# Side-chain swaps in a minibinder against a Pseudomonas Ig-like domain

The starting design is a 93-residue minibinder that rests two helices and its C-terminal loop against an Ig-like domain-containing protein from Pseudomonas. All structures and binding effects described here are computed, not measured.

Target sequence: MTAQVKALAAPELKEAEHGVLHVGKLEGPATGLVHTYPNQAERDVVTLSVKTSTGNSFEADTVVTAAGVGKPVTFAIPKDVFEKKLVPGASVKLYCTVTDDAGNSSASPSLTVQLKL

Starting design: ESIRARYRRLRRRARRRARRLGLSPSDRRYARILLSTALGYFADDEPAFESAREKALAIIERSPDAEALIAGLAELYEEAASYPSLPLQFDVD

The predicted pose of the binder on its target:
Amino acid sequence: MTAQVKALAAPELKEAEHGVLHVGKLEGPATGLVHTYPNQAERDVVTLSVKTSTGNSFEADTVVTAAGVGKPVTFAIPKDVFEKKLVPGASVKLYCTVTDDAGNSSASPSLTVQLKL
Amino acid sequence: ESIRARYRRLRRRARRRARRLGLSPSDRRYARILLSTALGYFADDEPAFESAREKALAIIERSPDAEALIAGLAELYEEAASYPSLPLQFDVD
């Protein structure tokens, strides 16, 4: 059995309320939040993946610094990711991965949010 | 010349310096992401981007060894991250 180093919660989409993001109310990029996780360490690379049901995608990474250990990691998600091809019933899925300095990777569960104007 | 093109030139200089200073693969990965993220905070503000780019260039060219380069880039990142804005992504490689 391979021991898991990082246990990741699904990311949070701060501007969503009750599982819905009102895209027309966004004043700029949305905020993807990755909570701190067990064994968070300097040089961890955190990647946020965002995909809409209408074929848009966004991926970004960052790194945990010494000062950042024990703190959440945030990502700016451009409004266009949600706006392009927006139709009734559209949704977005977000998940994160963490790759440590030794190359071990873990993936979070996905968050699904409904998209509305 | 676009902000993105200026960032790419800076990235290229950082890569050459990292090779000369003998950064490990781990150090190179860390340095790359620190640089891209720090500059990303200013990707939509040309005067602030240019100021940050000049600071980054000085760190890249003047650091005497791998430890100093990493420390300088981490400091640049922490200064950028102290602002309430969120960084835009330049690239993912």
């Amino acid at each position: 059995m391979t021991a898991q180093v990082k246990a990741l919660a699904a990311p949070e989409l701060k501007e969503a309320e009750h599982g819905v993001l009102h895209v027309g109310k966004l004043e700029g990029p949305a905020t993807g939040l990755v909570h701190t996780y067990p064994n968070q360490a300097e040089r961890d690379v955190v990647t946020l993946s965002v995909k809409t049901s209408t074929g848009n995608s966004f991926e970004a990474d960052t790194v945990v610094t010494a000062a950042g250990v024990g703190k959440p990691v945030t990502f700016a998600i451009p409004k266009d990711v949600f706006e392009k091809k927006l139709v009734p019933g559209a949704s977005v899925k977000l998940y994160c991965t963490v790759t440590d300095d030794a190359g071990n990777s873990s993936a979070s569960p996905s968050l699904t949010v409904q998209l509305k104007l | 010349e676009s902000i993105r093109a200026r960032y790419r030139r800076l990235r290229r200089r950082a890569r050459r310096r990292a090779r000369r200073l003998g950064l490990s693969p781990s150090d190179r990965r860390y340095a790359r992401i620190l640089l891209s993220t720090a500059l990303g905070y200013f990707a939509d503000d040309e005067p602030a981007f240019e100021s940050a780019r000049e600071k980054a260039l000085a760190i890249i060219e003047r650091s005497p060894d791998a430890e100093a380069l990493i420390a300088g880039l981490a400091e640049l990142y922490e200064e950028a991250a102290s602002y309430p804005s969120l960084p835009l992504q330049f690239d993912v490689d």

On binder helix 2, Ser26 hydrogen-bonds to target Arg43 and Asp101, Asp27 forms a salt bridge with that arginine, and Tyr30 hydrogen-bonds to target Glu42. Binder Arg29, Tyr30, Ile33 and Leu34 cover a strand surface around target Val45 and Val63. From helix 4, Tyr77 and Glu78 meet target Thr65. In the binder's loop, Leu86 lies on target Thr31 and Ala76, and Gln89 reaches target Ala60 and Asp61.

Each mutant is made from the reference, the best design so far, and compared with it. All swaps are in the binder.

(1) For Arg29→Val + Leu88→Val, the predicted call is reduced binding. Arg29 lies against target Val45, which the shorter valine only grazes, and loop position 88 gives up its faint contact with target Ala76. Binder Ser26 also loses its hydrogen bond to target Arg43. A new salt bridge from binder Arg32 to target Asp61 apparently does not compensate.

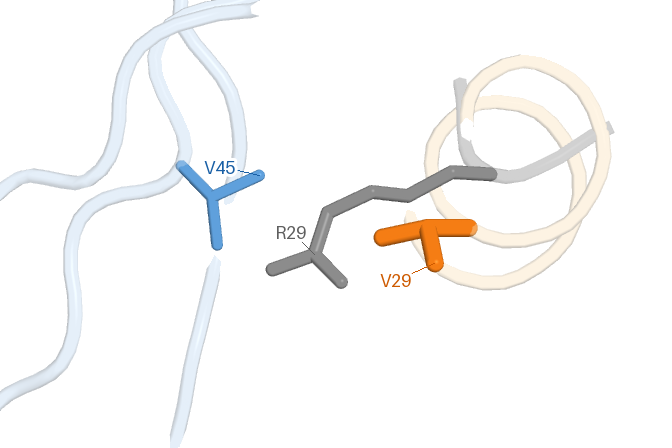
Arg29→Val beside target Val45, with the old side chain in gray, the new one in orange and target residues in blue. The close-ups each come from a single predicted structure, whose polar contacts are dashed; the text goes by what most predictions agree on, which may be fewer bonds.

(2) The Ile70→Ser + Leu86→Thr mutant has much lower predicted affinity than the reference. Thr86 keeps target Ala76 but misses Thr31, while Ser70 on helix 4 loses the isoleucine's marginal contact with target Arg43. Binder Tyr30 also parts from target Glu42. Both swaps remove hydrophobic bulk, and either could be responsible.

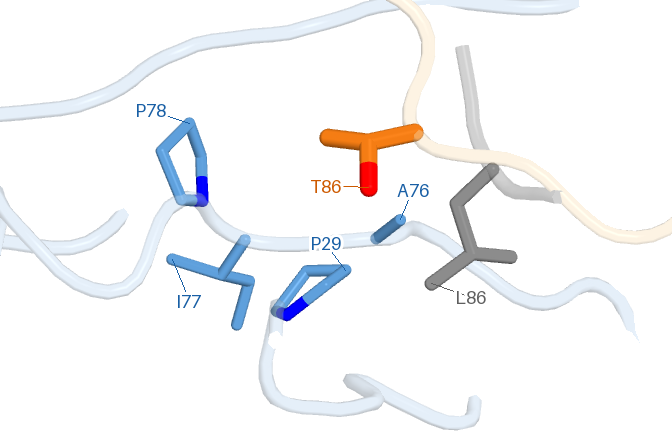
Leu86→Thr near target Pro29, Ala76, Ile77 and Pro78, with the old binder laid onto the new pose.

(3) The computed verdict on Leu88→Tyr + Val92→Ile is reduced binding. Tyr88 finds no lasting partner, where leucine brushes target Ala76. Ile92, unlike the valine, settles onto target Phe58, Glu59 and Ala60, and binder Arg32 pairs with target Asp61. The contacts are mostly gains and do not explain the decline.

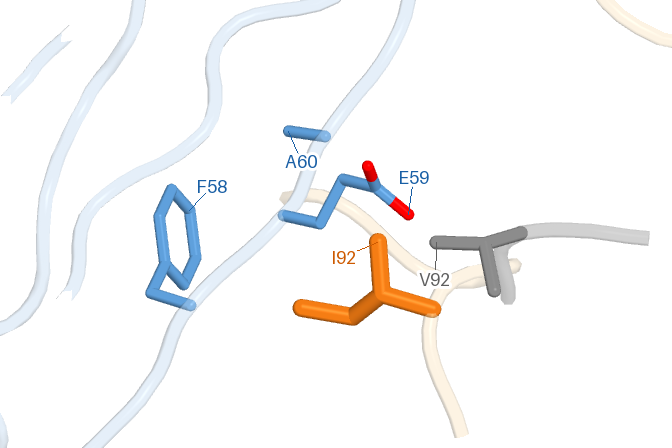
Val92→Ile beside target Phe58, Glu59 and Ala60.

(4) Relative to the reference, Tyr30→His + Leu34→Asp is predicted to strongly disfavor complex formation. The mutant cannot be placed reliably, so its contacts are unknown. Both original residues cover target Val63. Histidine may be too short to reproduce the tyrosine's bond to target Glu42, and aspartate would put a charge against a nonpolar surface.

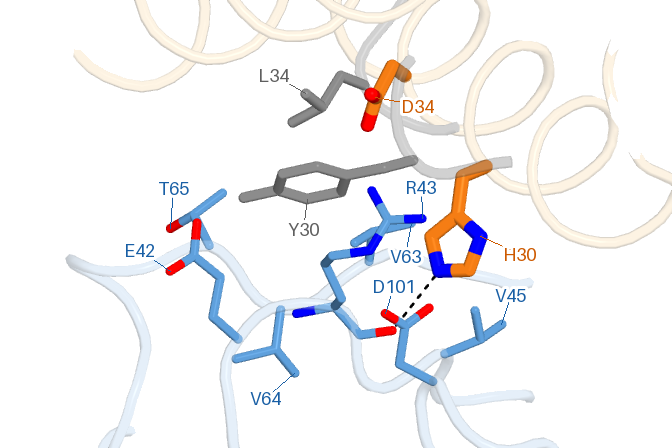
Tyr30→His + Leu34→Asp near target Glu42, Arg43, Val45 and Val63.

(5) When Tyr30→Trp + Leu88→Ala is introduced, modelled binding declines sharply. Trp30 still covers target Arg43 and Val63 but, lacking the tyrosine hydroxyl, makes no bond to Glu42. Ala88 only skims target Glu59 and Ala60. The binder shifts, gaining contacts through helix 4 while helix 2 loses several, which suggests that a larger ring is no substitute for tyrosine.

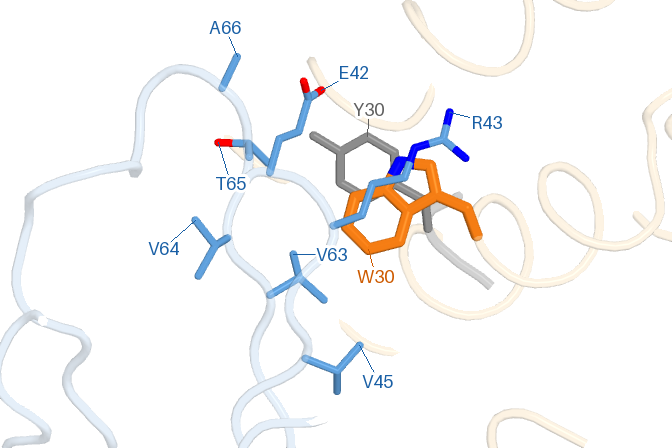
Tyr30→Trp near target Glu42, Arg43 and Val63.

(6) For Asp27→Glu + Leu86→Ile, the predicted call is greatly reduced binding. Glu27 keeps the charge but not the salt bridge to target Arg43, so side-chain length seems to matter. Binder Ser26 loses its bond to the same arginine. Ile86, β-branched like the earlier threonine, again holds target Ala76 and misses Thr31.

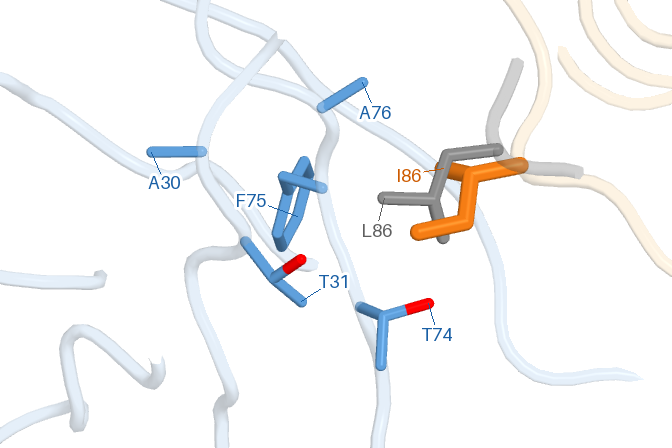
Leu86→Ile near target Thr31, Thr74, Phe75 and Ala76.

(7) The Leu34→Val + Leu88→Gln mutant shows far lower computed affinity than the reference. Valine hardly reaches target Val63, on which Leu34 rests, and binder Tyr30, one helical turn away, loses target Glu42. Gln88 is as marginal at target Ala76 as the leucine. The shortened position 34 is therefore the likelier cause, though it is not isolated.

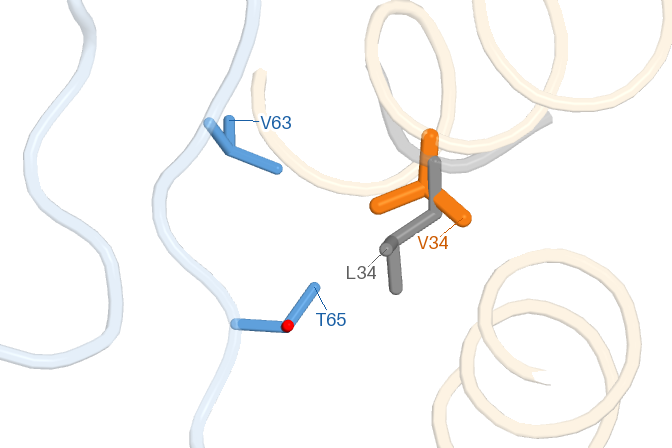
Leu34→Val beside target Val63 and Thr65.

(8) The modelled verdict on Ser26→Asp + Gln89→Tyr is greatly reduced binding. No dependable pose emerges. Aspartate would set a negative charge beside target Asp101, which accepts a hydrogen bond from Ser26. Tyrosine would put a bulky ring where Gln89 fits against target Ala60 and bonds to Asp61. Either could plausibly unseat the binder.

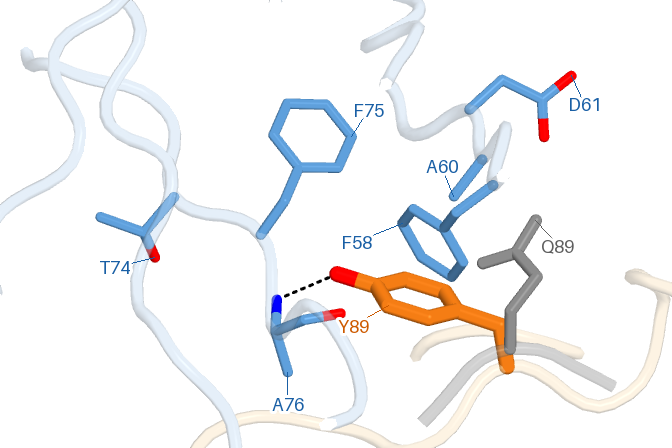
Gln89→Tyr near target Phe58, Ala60, Asp61 and Phe75.

(9) Against the reference, Ile33→Lys + Leu34→Thr is expected to strongly disfavor the complex. Lys33 forms a salt bridge with target Asp61 and retains Val63, but abandons Val45 and Thr62. Thr34 only brushes target Val63 and Thr65. The new ion pair seems a poor exchange for hydrophobic cover at the middle of the site.

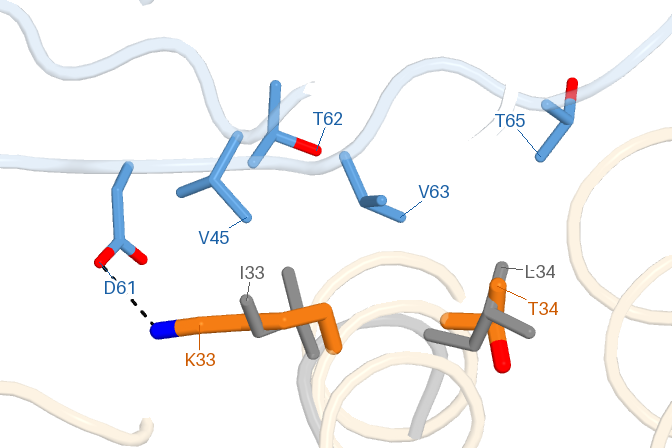
Ile33→Lys + Leu34→Thr over target Val45, Asp61, Thr62 and Val63.

(10) When Leu86→Pro + Gln89→Pro is introduced, predicted binding improves. Pro86 keeps target Thr31 and Ala76 and adds Thr74 and Phe75. Pro89 gives up the hydrogen bond to target Asp61 but lies on Ala60 and Phe75. Between them, binder Pro87 forms a backbone-to-backbone hydrogen bond with target Ala76, and on helix 2 Thr37 now meets target Thr62. Proline restricts the backbone, so the pair may hold the loop in a shape that suits this strand. This mutant becomes the reference.

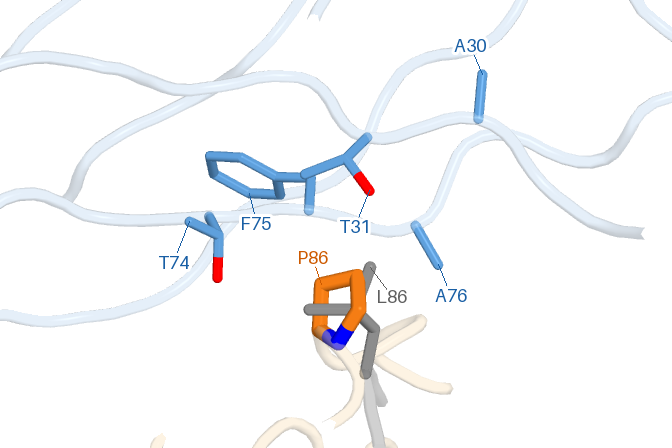
Leu86→Pro against target Thr31, Thr74, Phe75 and Ala76.

(11) For Ser26→Asn + Val92→Met, the predicted call is much weaker binding. Asn26 bonds to the backbone of target Asp101 but not to Arg43. Nearby, binder Arg29 loses the salt bridge it makes to target Asp101 in the reference, and Tyr30 releases target Glu42. Met92 lies on target Glu59 and Ala60 just as the reference valine does, which points to position 26 as the more probable cause.

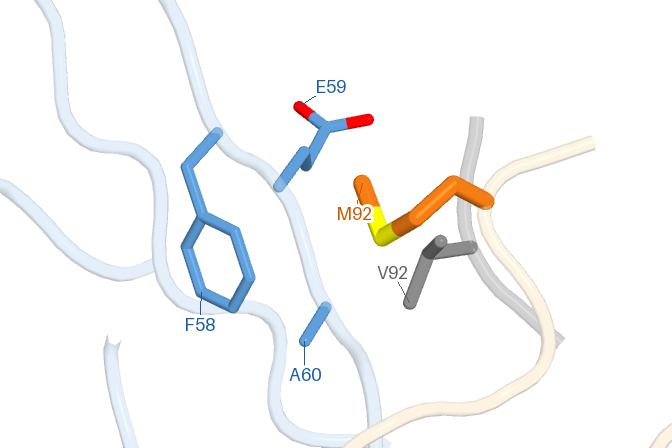
Val92→Met beside target Phe58, Glu59 and Ala60.

(12) The Leu34→Met + Ile70→Arg mutant has far lower predicted affinity than the reference. Its placement is too uncertain for contacts to be assigned. Flexible methionine may cover target Val63 less snugly than leucine, and Arg70 would bring a positive charge near target Arg43, but both explanations are conjecture.

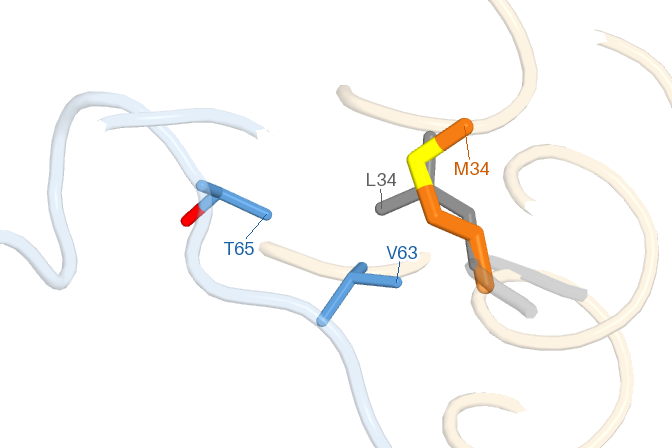
Leu34→Met near target Val63 and Thr65.

(13) The computed verdict on Arg29→Lys + Pro87→Ala is reduced binding. Lys29 still rests on target Val45 but lacks the arginine's salt bridge to Asp101. Ala87 loses the backbone bond to target Ala76, and neighboring Pro86 slips off target Thr31 and Thr74. Alanine has the same backbone carbonyl, so the proline's contribution is probably one of loop shape.

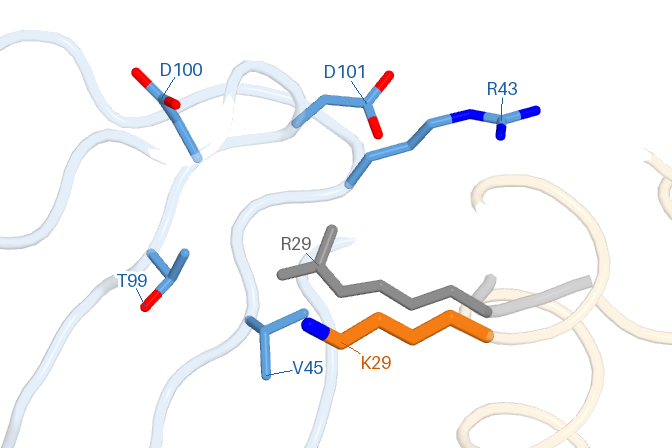
Arg29→Lys near target Arg43, Val45 and Asp101.

(14) Relative to the reference, Glu78→Asp + Val92→Gln is predicted to favor complex formation. The shorter Asp78 keeps the hydrogen bond to target Thr65 and now also nestles against it, while binder Tyr77 gains a bond to the backbone of target Val63. Gln92 only grazes target Phe58 and Glu59, and binder Tyr30 no longer leans on target Glu42, though it still bonds to it. A closer fit of helix 4 is a plausible reason, but neither swap is tested alone. Both are carried into the new reference.

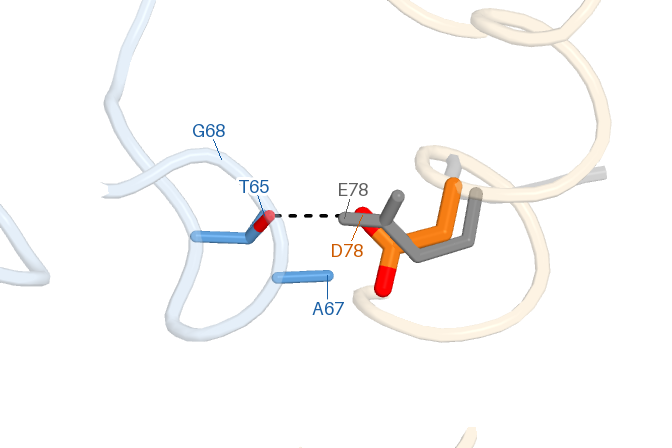
Glu78→Asp near target Thr65, Ala67 and Gly68.

(15) When Asp27→Trp + Thr37→Ile is introduced, modelled binding falls steeply. The complex has no trustworthy pose. Tryptophan removes the charge that pairs with target Arg43 and adds considerable bulk. Isoleucine lacks the hydroxyl through which Thr37 can hydrogen-bond to target Thr62, as it does in the reference. The two likely losses cannot be separated.

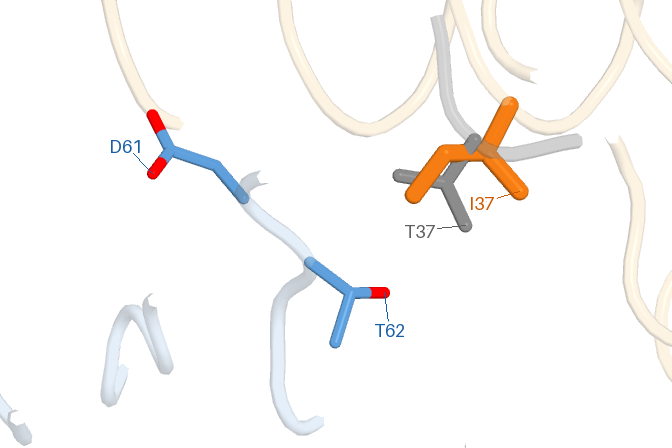
Thr37→Ile near target Asp61 and Thr62.

(16) For Ser26→Leu + Thr37→Asn, the predicted call is greatly reduced binding. Leu26 cannot make the serine's hydrogen bond to target Asp101, and binder Tyr30 loses its bond to target Glu42. Asn37 preserves the threonine's contacts with target Thr62 and adds a bond to the backbone of Asp61, so the visible damage lies mainly around position 26.

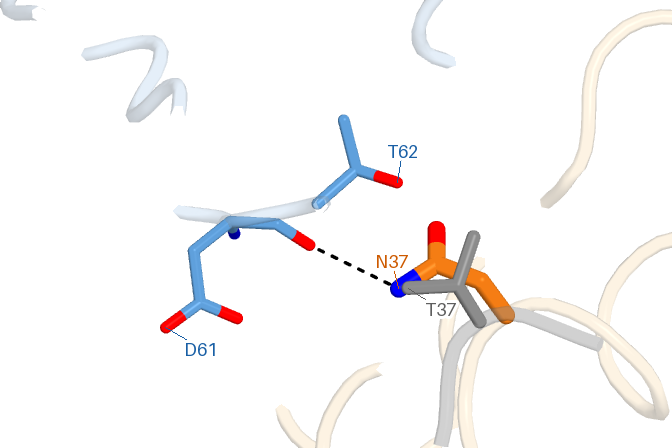
Thr37→Asn beside target Asp61 and Thr62.

(17) The Thr37→Asn + Ser82→Arg mutant has lower computed affinity than the reference. Asn37 repeats its bonds to target Asp61 and Thr62, and position 82 on helix 4 has no stable partner before or after. The loop loosens, however: Pro86 leaves target Thr31, Pro87 loses its bond to target Ala76, and Leu88 leaves target Phe58. The milder decline than in the previous mutant is consistent with Leu26 being costly there.

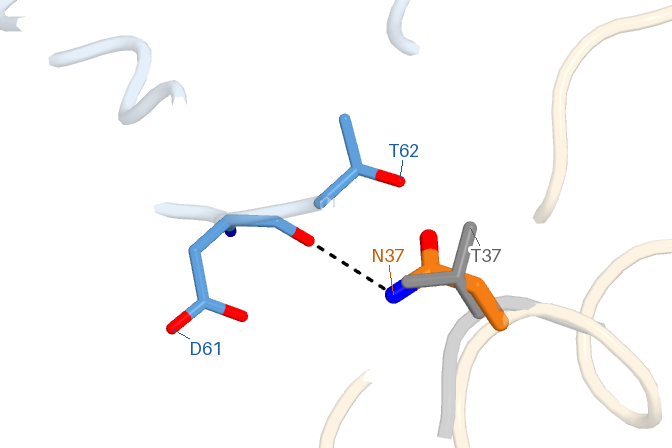
Thr37→Asn with target Asp61 and Thr62.

(18) The modelled verdict on Ser26→Leu + Phe42→Val is greatly reduced binding. Leu26 again forfeits the bond to target Asp101, and binder Tyr30 again releases target Glu42. Binder Thr37 also leaves target Thr62. Position 42 on helix 2 makes no lasting target contact with either side chain, so any effect of that swap is probably indirect.

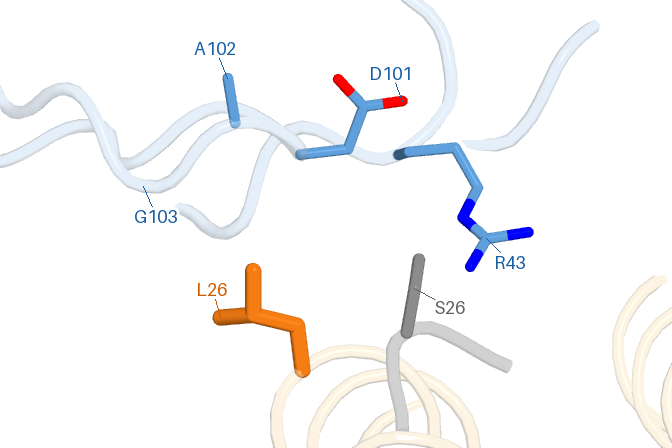
Ser26→Leu near target Arg43, Asp101, Ala102 and Gly103.

The best design overall is mutant 14, which carries Leu86→Pro + Gln89→Pro and Glu78→Asp + Val92→Gln. Its interface is modelled with confidence, and its predicted binding is far better than that of the starting design.

Final design: ESIRARYRRLRRRARRRARRLGLSPSDRRYARILLSTALGYFADDEPAFESAREKALAIIERSPDAEALIAGLAELYDEAASYPSPPLPFDQD

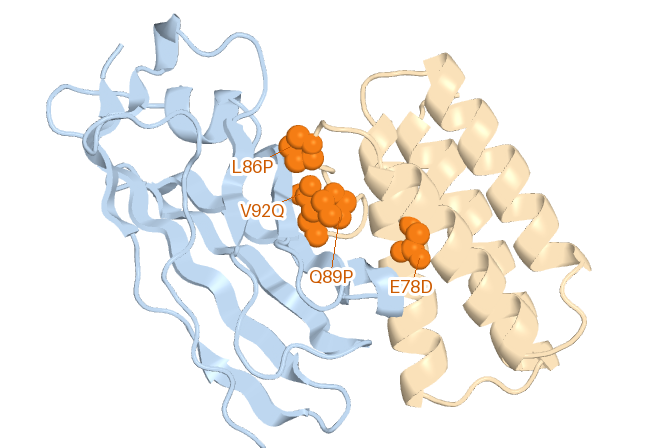
The final complex, with the target in pale blue, the binder in pale orange and side chains that differ from the start as orange spheres.

On helix 2, the predictions favor short polar side chains facing the target's charged patch: Ser26 for target Asp101 and Asp27 for target Arg43. They favor Tyr30, whose ring covers target Arg43 and Val63 while its hydroxyl reaches Glu42; every mutant seen to lose that bond is predicted to bind far more weakly. The surface around target Val45 and Val63 suits hydrophobic Ile33 and Leu34, with Thr37 bonding to target Thr62 alongside.

On helix 4, the favored arrangement has Tyr77 hydrogen-bonding to target Thr62 and the Val63 backbone, and a short acid, Asp78, against target Thr65. In the loop, it has prolines at 86, 87 and 89, lying along target Thr74 to Ala76 and on Ala60, with Leu88 against target Phe58 and Pro78.

The predictions argue against larger residues at 26 and 27, other rings at 30, charged or shortened side chains at 33 and 34, and β-branched residues at 86. An added salt bridge to target Asp61 never rescues a mutant. Because all swaps are made in pairs, these preferences for single positions remain inferences.